Scientist: The target is a bacteriohemerythrin from Chloroflexota, possibly a single domain of it.

Target sequence: MYTPKELLWRDEMTTGVVELDAQHKYLIDFFNDLGYSIKRKFDPVDISKVLKVMKYYAEWHFHQEEECMLRYHCPVAEKNIKAHAVFMDKFIEYQREYEQSGGSVDLAVRIHKELSDWIMNHIMVVDTELSLYAQ

Starting nanobody, numbered sequentially: QVQLVESGGGLVQAGDSLRLSCAASGRTDRIRRMGWFRQAPGKERERVASINLLVGIPDYADSVKGRFTISRDNAKRTLYLQMNTLKPEDTAVYYCAALVSLETDYWGQGTQVTVSS

Co-folded model of the target and the binder:
């Protein structure tokens, strides 16, 4: 059975905006906490609670980042807003599917992998563009 | 390295209360979650309660909801489990655990809780 993979902060993920970098580290910690809850076979209700908190935090963080990119006139700002909307739609769909499945372990593992892979690549490829404009 | 030391176990009667303590020492700055697990003879170790140190939200197994409360004293680096309305089914060795990473967690030696009818 696949065990959720631990996510690690890498210095190459730095945006140069202190608050956003701290928020990215915190988001990584949330994905690792989700992985732990799956590994330890928490009740589906508790895993669903972790997903809901992660969703709320991700929405808040994306709004902060979008405002920041617009303030610094980052060229990818509009593209980033669209990418965030697509991710949040997928997150909401996965959350609904997890609850409808009655807490499928296989689905929880897939959700963790899909969302964490997306967020790590997004931070590395898109969010680091901010370092060129924020000083 | 994280060291965890549990205390507060004992023999009590059904309906009684107990408070377990877990003192954490060493490199505690990387701990992301702490919790209590228990193991009764012939059964698998099960989660009783845990707390996510990122947001401070506790979670509980269904069997203990409304009866047990997990809490933490930040200044003393101590995790507590207040166990009220104890039942014979709560008899087990109770372990404190600390998550540092998915590959690394730390466990105490356990403290015995025995609830007689």
């Amino acid at each position: 059975m696949y065990t959720p993979k631990e996510l690690l902060w890498r210095d190459e993920m730095t945006t140069g905006v202190v608050e956003l970098d701290a928020q990215h580290k915190y988001l990584i910690d949330f994905f690792n906490d989700l992985g732990y809850s799956i590994k330890r076979k928490f009740d589906p209700v508790d895993i669903s609670k972790v997903l809901k908190v992660m969703k709320y935090y991700a929405e808040w963080h994306f709004h902060q980042e979008e405002e920041c990119m617009l303030r610094y006139h980052c060229p990818v700002a509009e593209k980033n807003i669209k990418a965030h909307a697509v991710f949040m739609d997928k997150f909401i769909e996965y959350q609904r599917e997890y609850e409808q499945s009655g807490g499928s372990v296989d689905l929880a593992v897939r959700i963790h992998k899909e969302l964490s892979d997306w967020i790590m690549n997004h931070i590395m490829v898109v969010d680091t563009e901010l370092s060129l404009y924020a000083q | 390295q994280v060291q965890l030391v549990e205390s507060g176990g004992g023999l009590v009667q059904a309906g009684d209360s107990l408070r377990l303590s877990c003192a954490a020492s060493g490199r505690t700055d990387r701990i992301r979650r702490m919790g209590w697990f228990r193991q009764a003879p012939g059964k698998e170790r099960e989660r009783v309660a845990s707390i996510n140190l990122l947001v401070g939200i506790p979670d509980y197994a269904d069997s203990v909801k409304g009866r047990f409360t997990i809490s933490r004293d930040n200044a003393k680096r101590t995790l507590y489990l207040q166990m009220n309305t104890l039942k014979p089914e709560d008899t087990a060795v109770y372990y404190c655990a600390a998550l540092v990473s998915l590959e690394t967690d730390y466990w105490g030696q356990g403290t015995q809780v025995t609830v007689s009818s």

Colleague: The structures and binding outcomes here all come from computation, not measurement.

Scientist: What happens with L99D, in the binder's CDR3?

Colleague: The design is less likely to bind, by the model. L99 rests against the target's Y36, and with aspartate there the complex cannot be placed reliably. Trading a greasy contact for a charge may be costly in this setting. We keep the starting design.

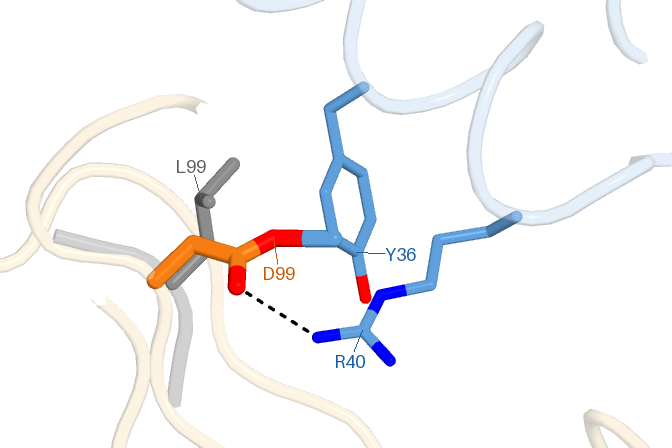
L99D beside target Y36 and R40, with the old side chain in gray, the new one in orange and target residues in blue. Here and below, any dashes link polar atoms that lie close in one sampled model; some don't hold up in repeat predictions, and the text doesn't count them.

Scientist: And L99F at the same position?

Colleague: Predicted binding is about unchanged. Phenylalanine lies against target Y36 as leucine does, while the binder's R47 loses its salt bridge to target D43. The larger hydrophobic group seems tolerated without adding anything, so L99 stays.

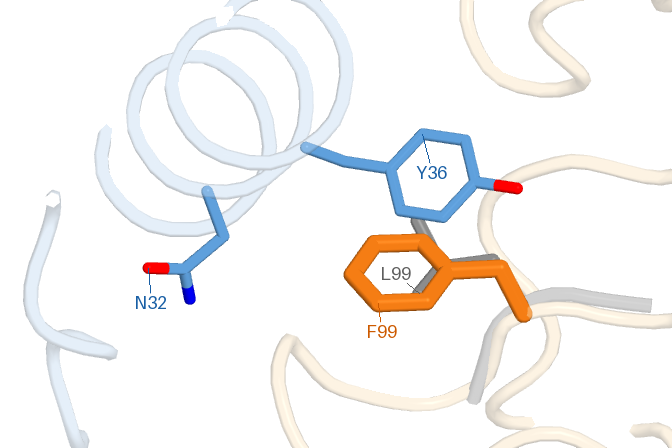
L99F with target N32 and Y36.

Scientist: What about L99F together with R32Y and R33E in CDR1?

Colleague: That is expected to be a weaker binder, and it has no dependable placement. In the starting design, binder R32 forms salt bridges with target E6 and D29, while binder R33 pairs with target D33 and touches Y36 and F42. The mutations remove both positive charges and add a negative one facing an acidic patch. Since L99F alone is neutral, I suspect the CDR1 pair. None is kept.

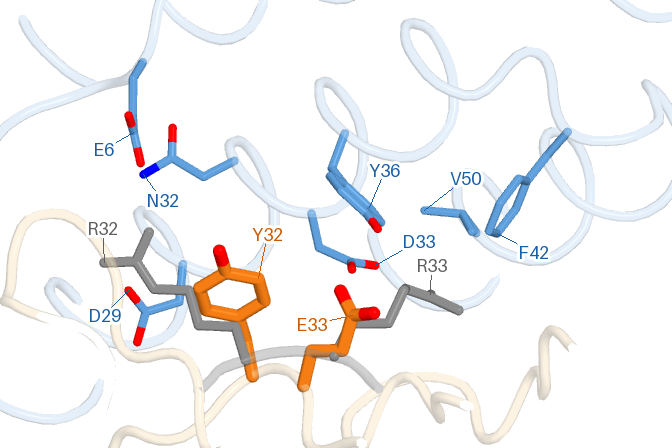
R32Y and R33E with target residues including E6, D29, D33, Y36 and F42.

Scientist: How does the combination of R33V, L99I and D105Y fare?

Colleague: By the model, it is less likely to bind. Valine cannot reproduce R33's salt bridge to target D33, tyrosine cannot reproduce D105's to target R40, and isoleucine changes the shape presented to target Y36. The lost charge pairs are a plausible cause, but the predicted complex is too uncertain to say more. The starting design remains.

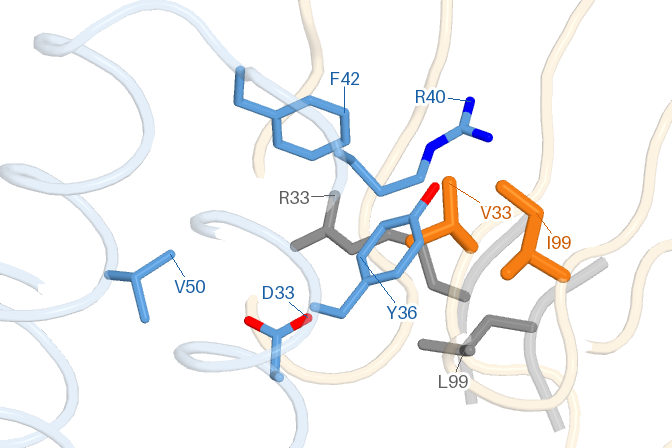
R33V and L99I with target D33, Y36, R40, F42 and V50.

Scientist: Suppose the only mutation is R32K.

Colleague: Then we expect a stronger binder. Lysine keeps the contact and salt bridge with target D29 but gives up the bridge to E6. Elsewhere, binder F37 meets target R40, and binder E103 comes against target E6 despite their like charges. These mixed changes don't clearly explain the gain. This becomes the best design so far.

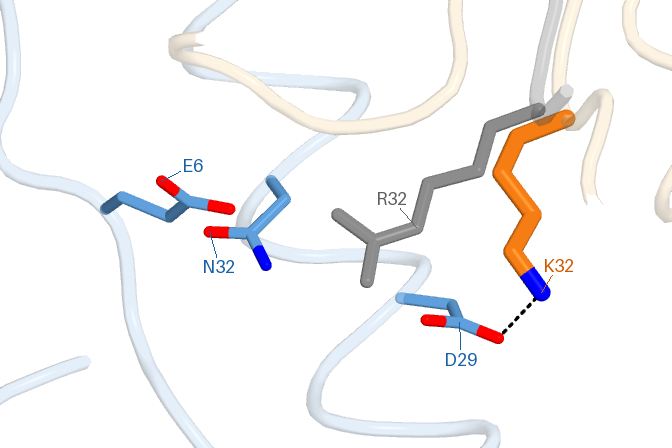
R32K with target E6, D29 and N32.

Scientist: On that design, what do L54I in CDR2 and L102M in CDR3 do?

Colleague: They leave it about as likely to bind, by the model. I54 keeps leucine's contacts with target Y26, D29 and F30, including the backbone hydrogen bond to Y26. M102 still lies along target P4, K5, E6 and G35, but leaves Y36, and its backbone hydrogen bond moves from K39 to E6. Binder I57 gains a contact with target V53, while binder F37 loses R40 and S101 loses its hydrogen bond to E6. Neither mutation is carried forward.

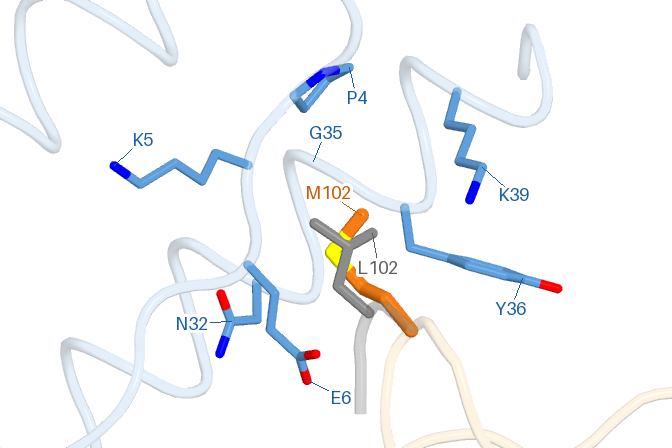
L102M with target residues including P4, K5, E6, G35, Y36 and K39.

Scientist: And L54I by itself?

Colleague: A weaker binder is expected. It touches the same target residues as leucine, Y26, D29 and F30, so the contacts offer no explanation. The comparison does suggest that L102M offsets a cost of L54I in the previous step. The R32K design stands.

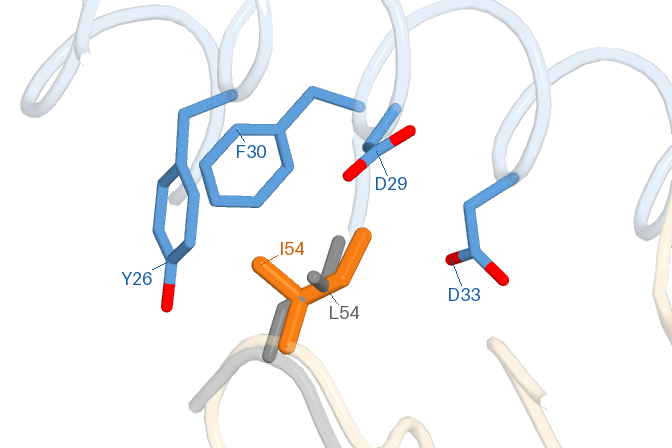
L54I with target Y26, D29, F30 and D33.

Scientist: What if K32R, L99D and L102M go in together?

Colleague: The model makes that far less likely to bind, and cannot settle on an arrangement of the complex. K32R undoes the earlier gain, L99D again removes the leucine against target Y36, and L102M alters the side chain beside target P4 through E6. The result echoes the first step, though the blame can't be divided. All are dropped.

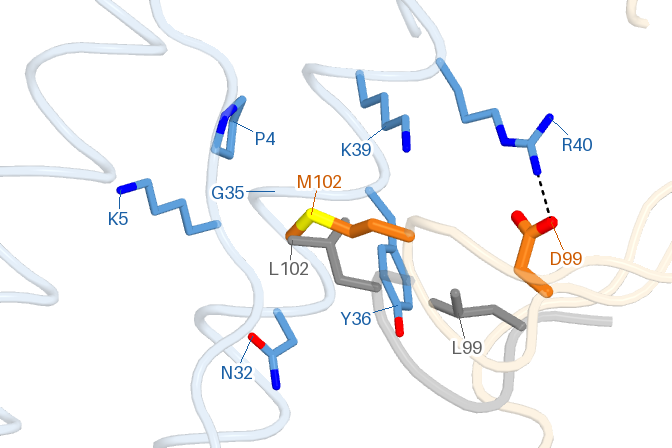
L102M and L99D with target residues including P4, K5, G35, Y36, K39 and R40.

Scientist: How about R33Y, L54I and L99D?

Colleague: This is expected to be a much stronger binder, and it becomes the best design so far. The nanobody shifts on the target. Y33 gives up arginine's salt bridge to target D33 and lies against Y36, R40 and F42. D99 keeps contact with target Y36 and forms salt bridges with K39 and R40. I54 now also touches target D33, and its backbone hydrogen bond moves there from Y26. Binder K32 leaves target D29 for Y36, binder N52 meets D33, and binder S50 takes over from R47 against F42.

Scientist: Yet L54I and L99D each do worse alone.

Colleague: Yes, so context matters. My inference is that an uncharged ring at binder position 33 suits the target's aromatic residues and R40, allowing a pose in which D99 reaches positive partners. R33Y is never tried alone, so the credit belongs to the combination.

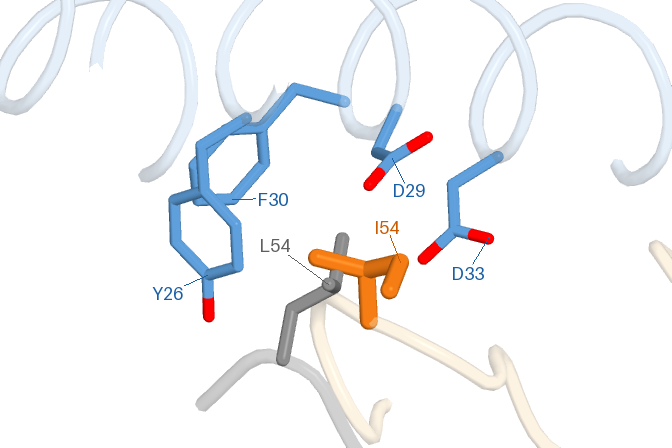
L54I with target Y26, D29, F30 and D33.

Scientist: What does P58I in CDR2 do to this design?

Colleague: It makes it much less likely to bind, by the model. Proline and isoleucine both only graze target D46. Elsewhere, binder N52 loses contact with target F42, L102 trades a backbone hydrogen bond to Y36 for one to E6, and D105 gains a salt bridge to K39. That hardly accounts for so large a drop. Proline restricts the backbone, so it may be holding the loop in shape. P58 stays.

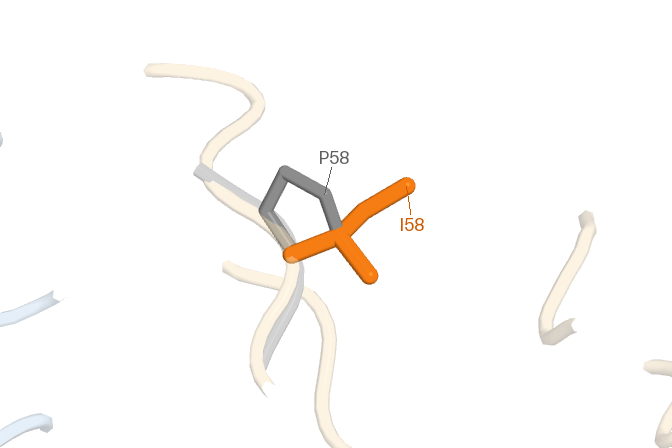
P58I, with no target residue close enough to be drawn.

Scientist: And L102M alone, in this background?

Colleague: The prediction is a stronger binder. Methionine keeps the contacts with target P4, Y36 and K39 and the backbone hydrogen bonds to the latter two, while exchanging K5 and E6 for G35. Its flexible, unbranched chain may fit better against the helix, where glycine leaves room. M102 joins the best design so far.

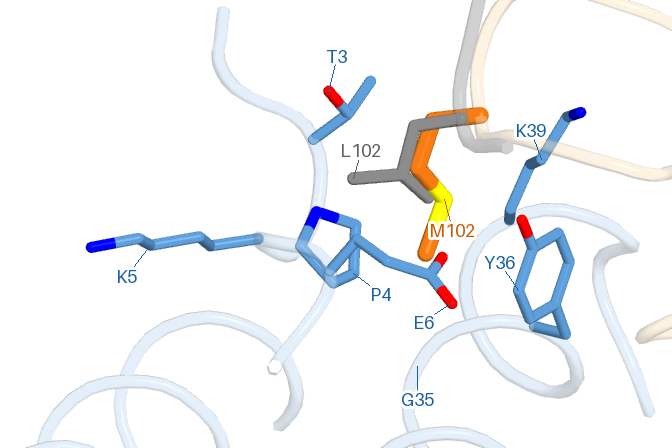
L102M with target residues including T3, P4, G35, Y36 and K39.

Scientist: What comes of K32R, I54L and M102Y?

Colleague: A much weaker binder is expected. R32 keeps the salt bridge to target E6 and adds one to D29, but moves from Y36 to N32. L54 switches its backbone hydrogen bond from target D33 back to Y26. Y102 touches more of the target and hydrogen-bonds to the backbone of N32, yet both it and binder S101 lose their backbone hydrogen bonds to Y36. The extra contacts may come at the price of seating the loops less well, though no single mutation is isolated. We keep none.

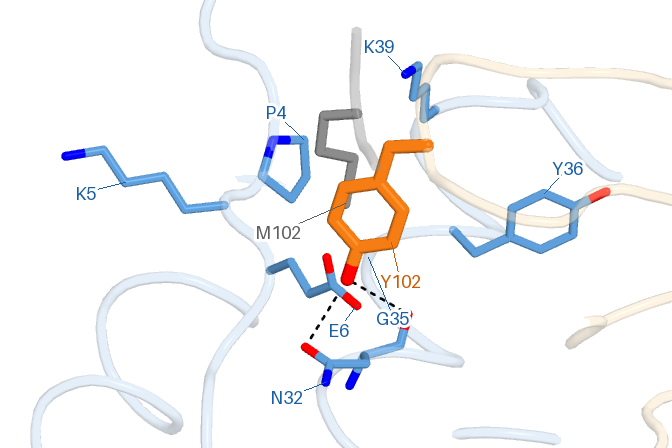
M102Y with target P4, K5, E6, N32, G35, Y36 and K39.

Scientist: What about I51R and L53V in CDR2, with D99Q?

Colleague: Binding is far less likely, by the model, and no trustworthy pose emerges. Binder I51 and L53 only brush target F42 and D33 respectively, though changing them could disturb the loop. Neutral glutamine cannot replace D99's salt bridges to target K39 and R40, which may be the more direct loss. These are discarded.

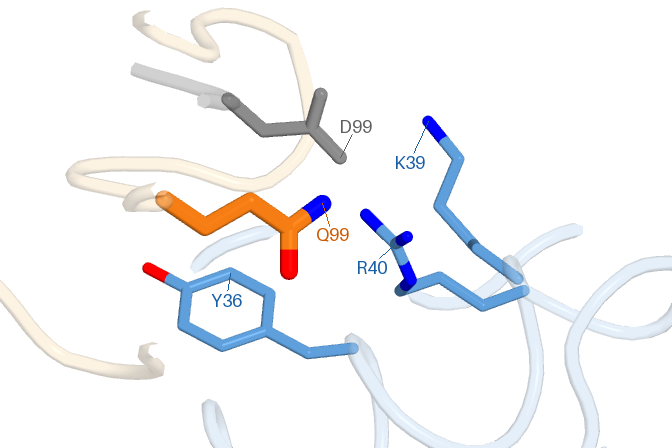
D99Q with target Y36, K39 and R40.

Scientist: And D99H on its own?

Colleague: That too is expected to be a far weaker binder, again without a reliable placement. Histidine is bulkier and lacks the negative charge that pairs with target K39 and R40. This single mutation supports the idea that the shifted pose depends on aspartate, so D99 is retained.

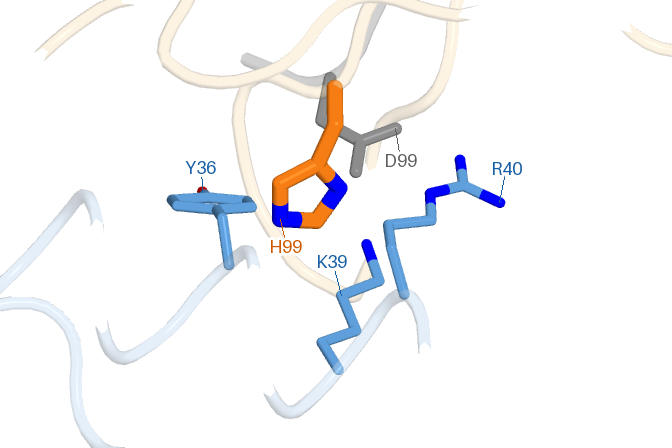
D99H laid onto the earlier design's pose, with target Y36, K39 and R40.

Scientist: How do K32R and V55A do together?

Colleague: The design is more likely to bind, by the model, and both are kept. R32 has the same target partners as lysine, a salt bridge with E6 and contact with Y36. A55 gives up valine's side-chain contacts with target D33, V50 and V53, but keeps F30 and the backbone hydrogen bond to D33. Binder L53 gains its own backbone hydrogen bond to D33. A smaller side chain may let CDR2 settle closer, although the two mutations aren't separated.

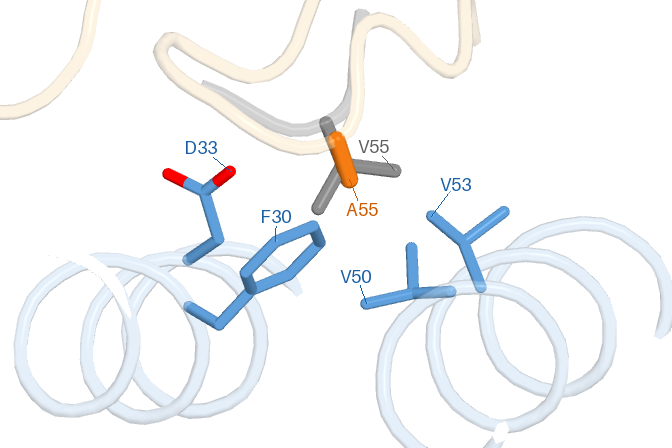
V55A with target F30, D33, V50 and V53.

Scientist: Which design is best overall?

Colleague: That one, which is expected to be a much stronger binder than the start and has a confidently predicted interface. It carries R33Y, L54I, V55A, L99D and L102M, with position 32 back at arginine.

Final sequence: QVQLVESGGGLVQAGDSLRLSCAASGRTDRIRYMGWFRQAPGKERERVASINLIAGIPDYADSVKGRFTISRDNAKRTLYLQMNTLKPEDTAVYYCAADVSMETDYWGQGTQVTVSS

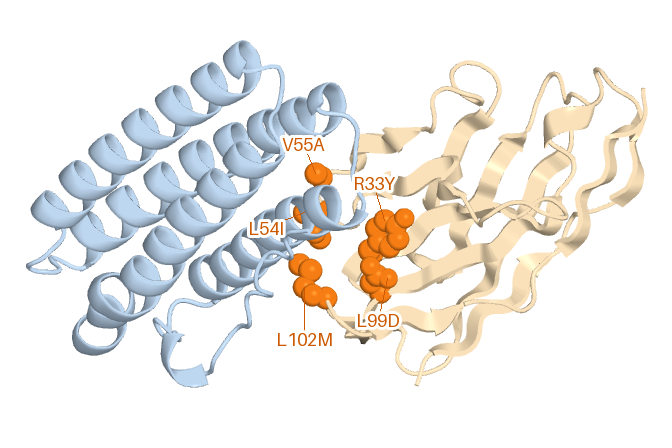
The whole final complex, with the target in pale blue, the binder in pale orange and side chains that differ from the start as orange spheres.

Scientist: So what does this target want from a binder?

Colleague: The predictions favor a binder built around the target helix that runs from Y26 to R40. Against its Y36 and R40, they favor tyrosine at binder position 33, together with aspartate at 99 to pair with K39 and R40, joined by D105 at R40. Binder position 32 suits a positive side chain facing target E6, and 102 suits a flexible methionine against P4, G35, Y36 and K39. In CDR2, the favored design has isoleucine at 54 and a small alanine at 55 against target F30, with the backbone of 53 through 55 hydrogen-bonding to target D33.

The predictions argue against replacing binder P58 or, in the shifted pose, removing the charge at 99. Combinations with glutamate at 33 or tyrosine at 102 also fare poorly. Finally, avoid judging a mutation apart from its neighbors: L54I and L99D each lower predicted binding alone, yet both belong to the design the model favors most.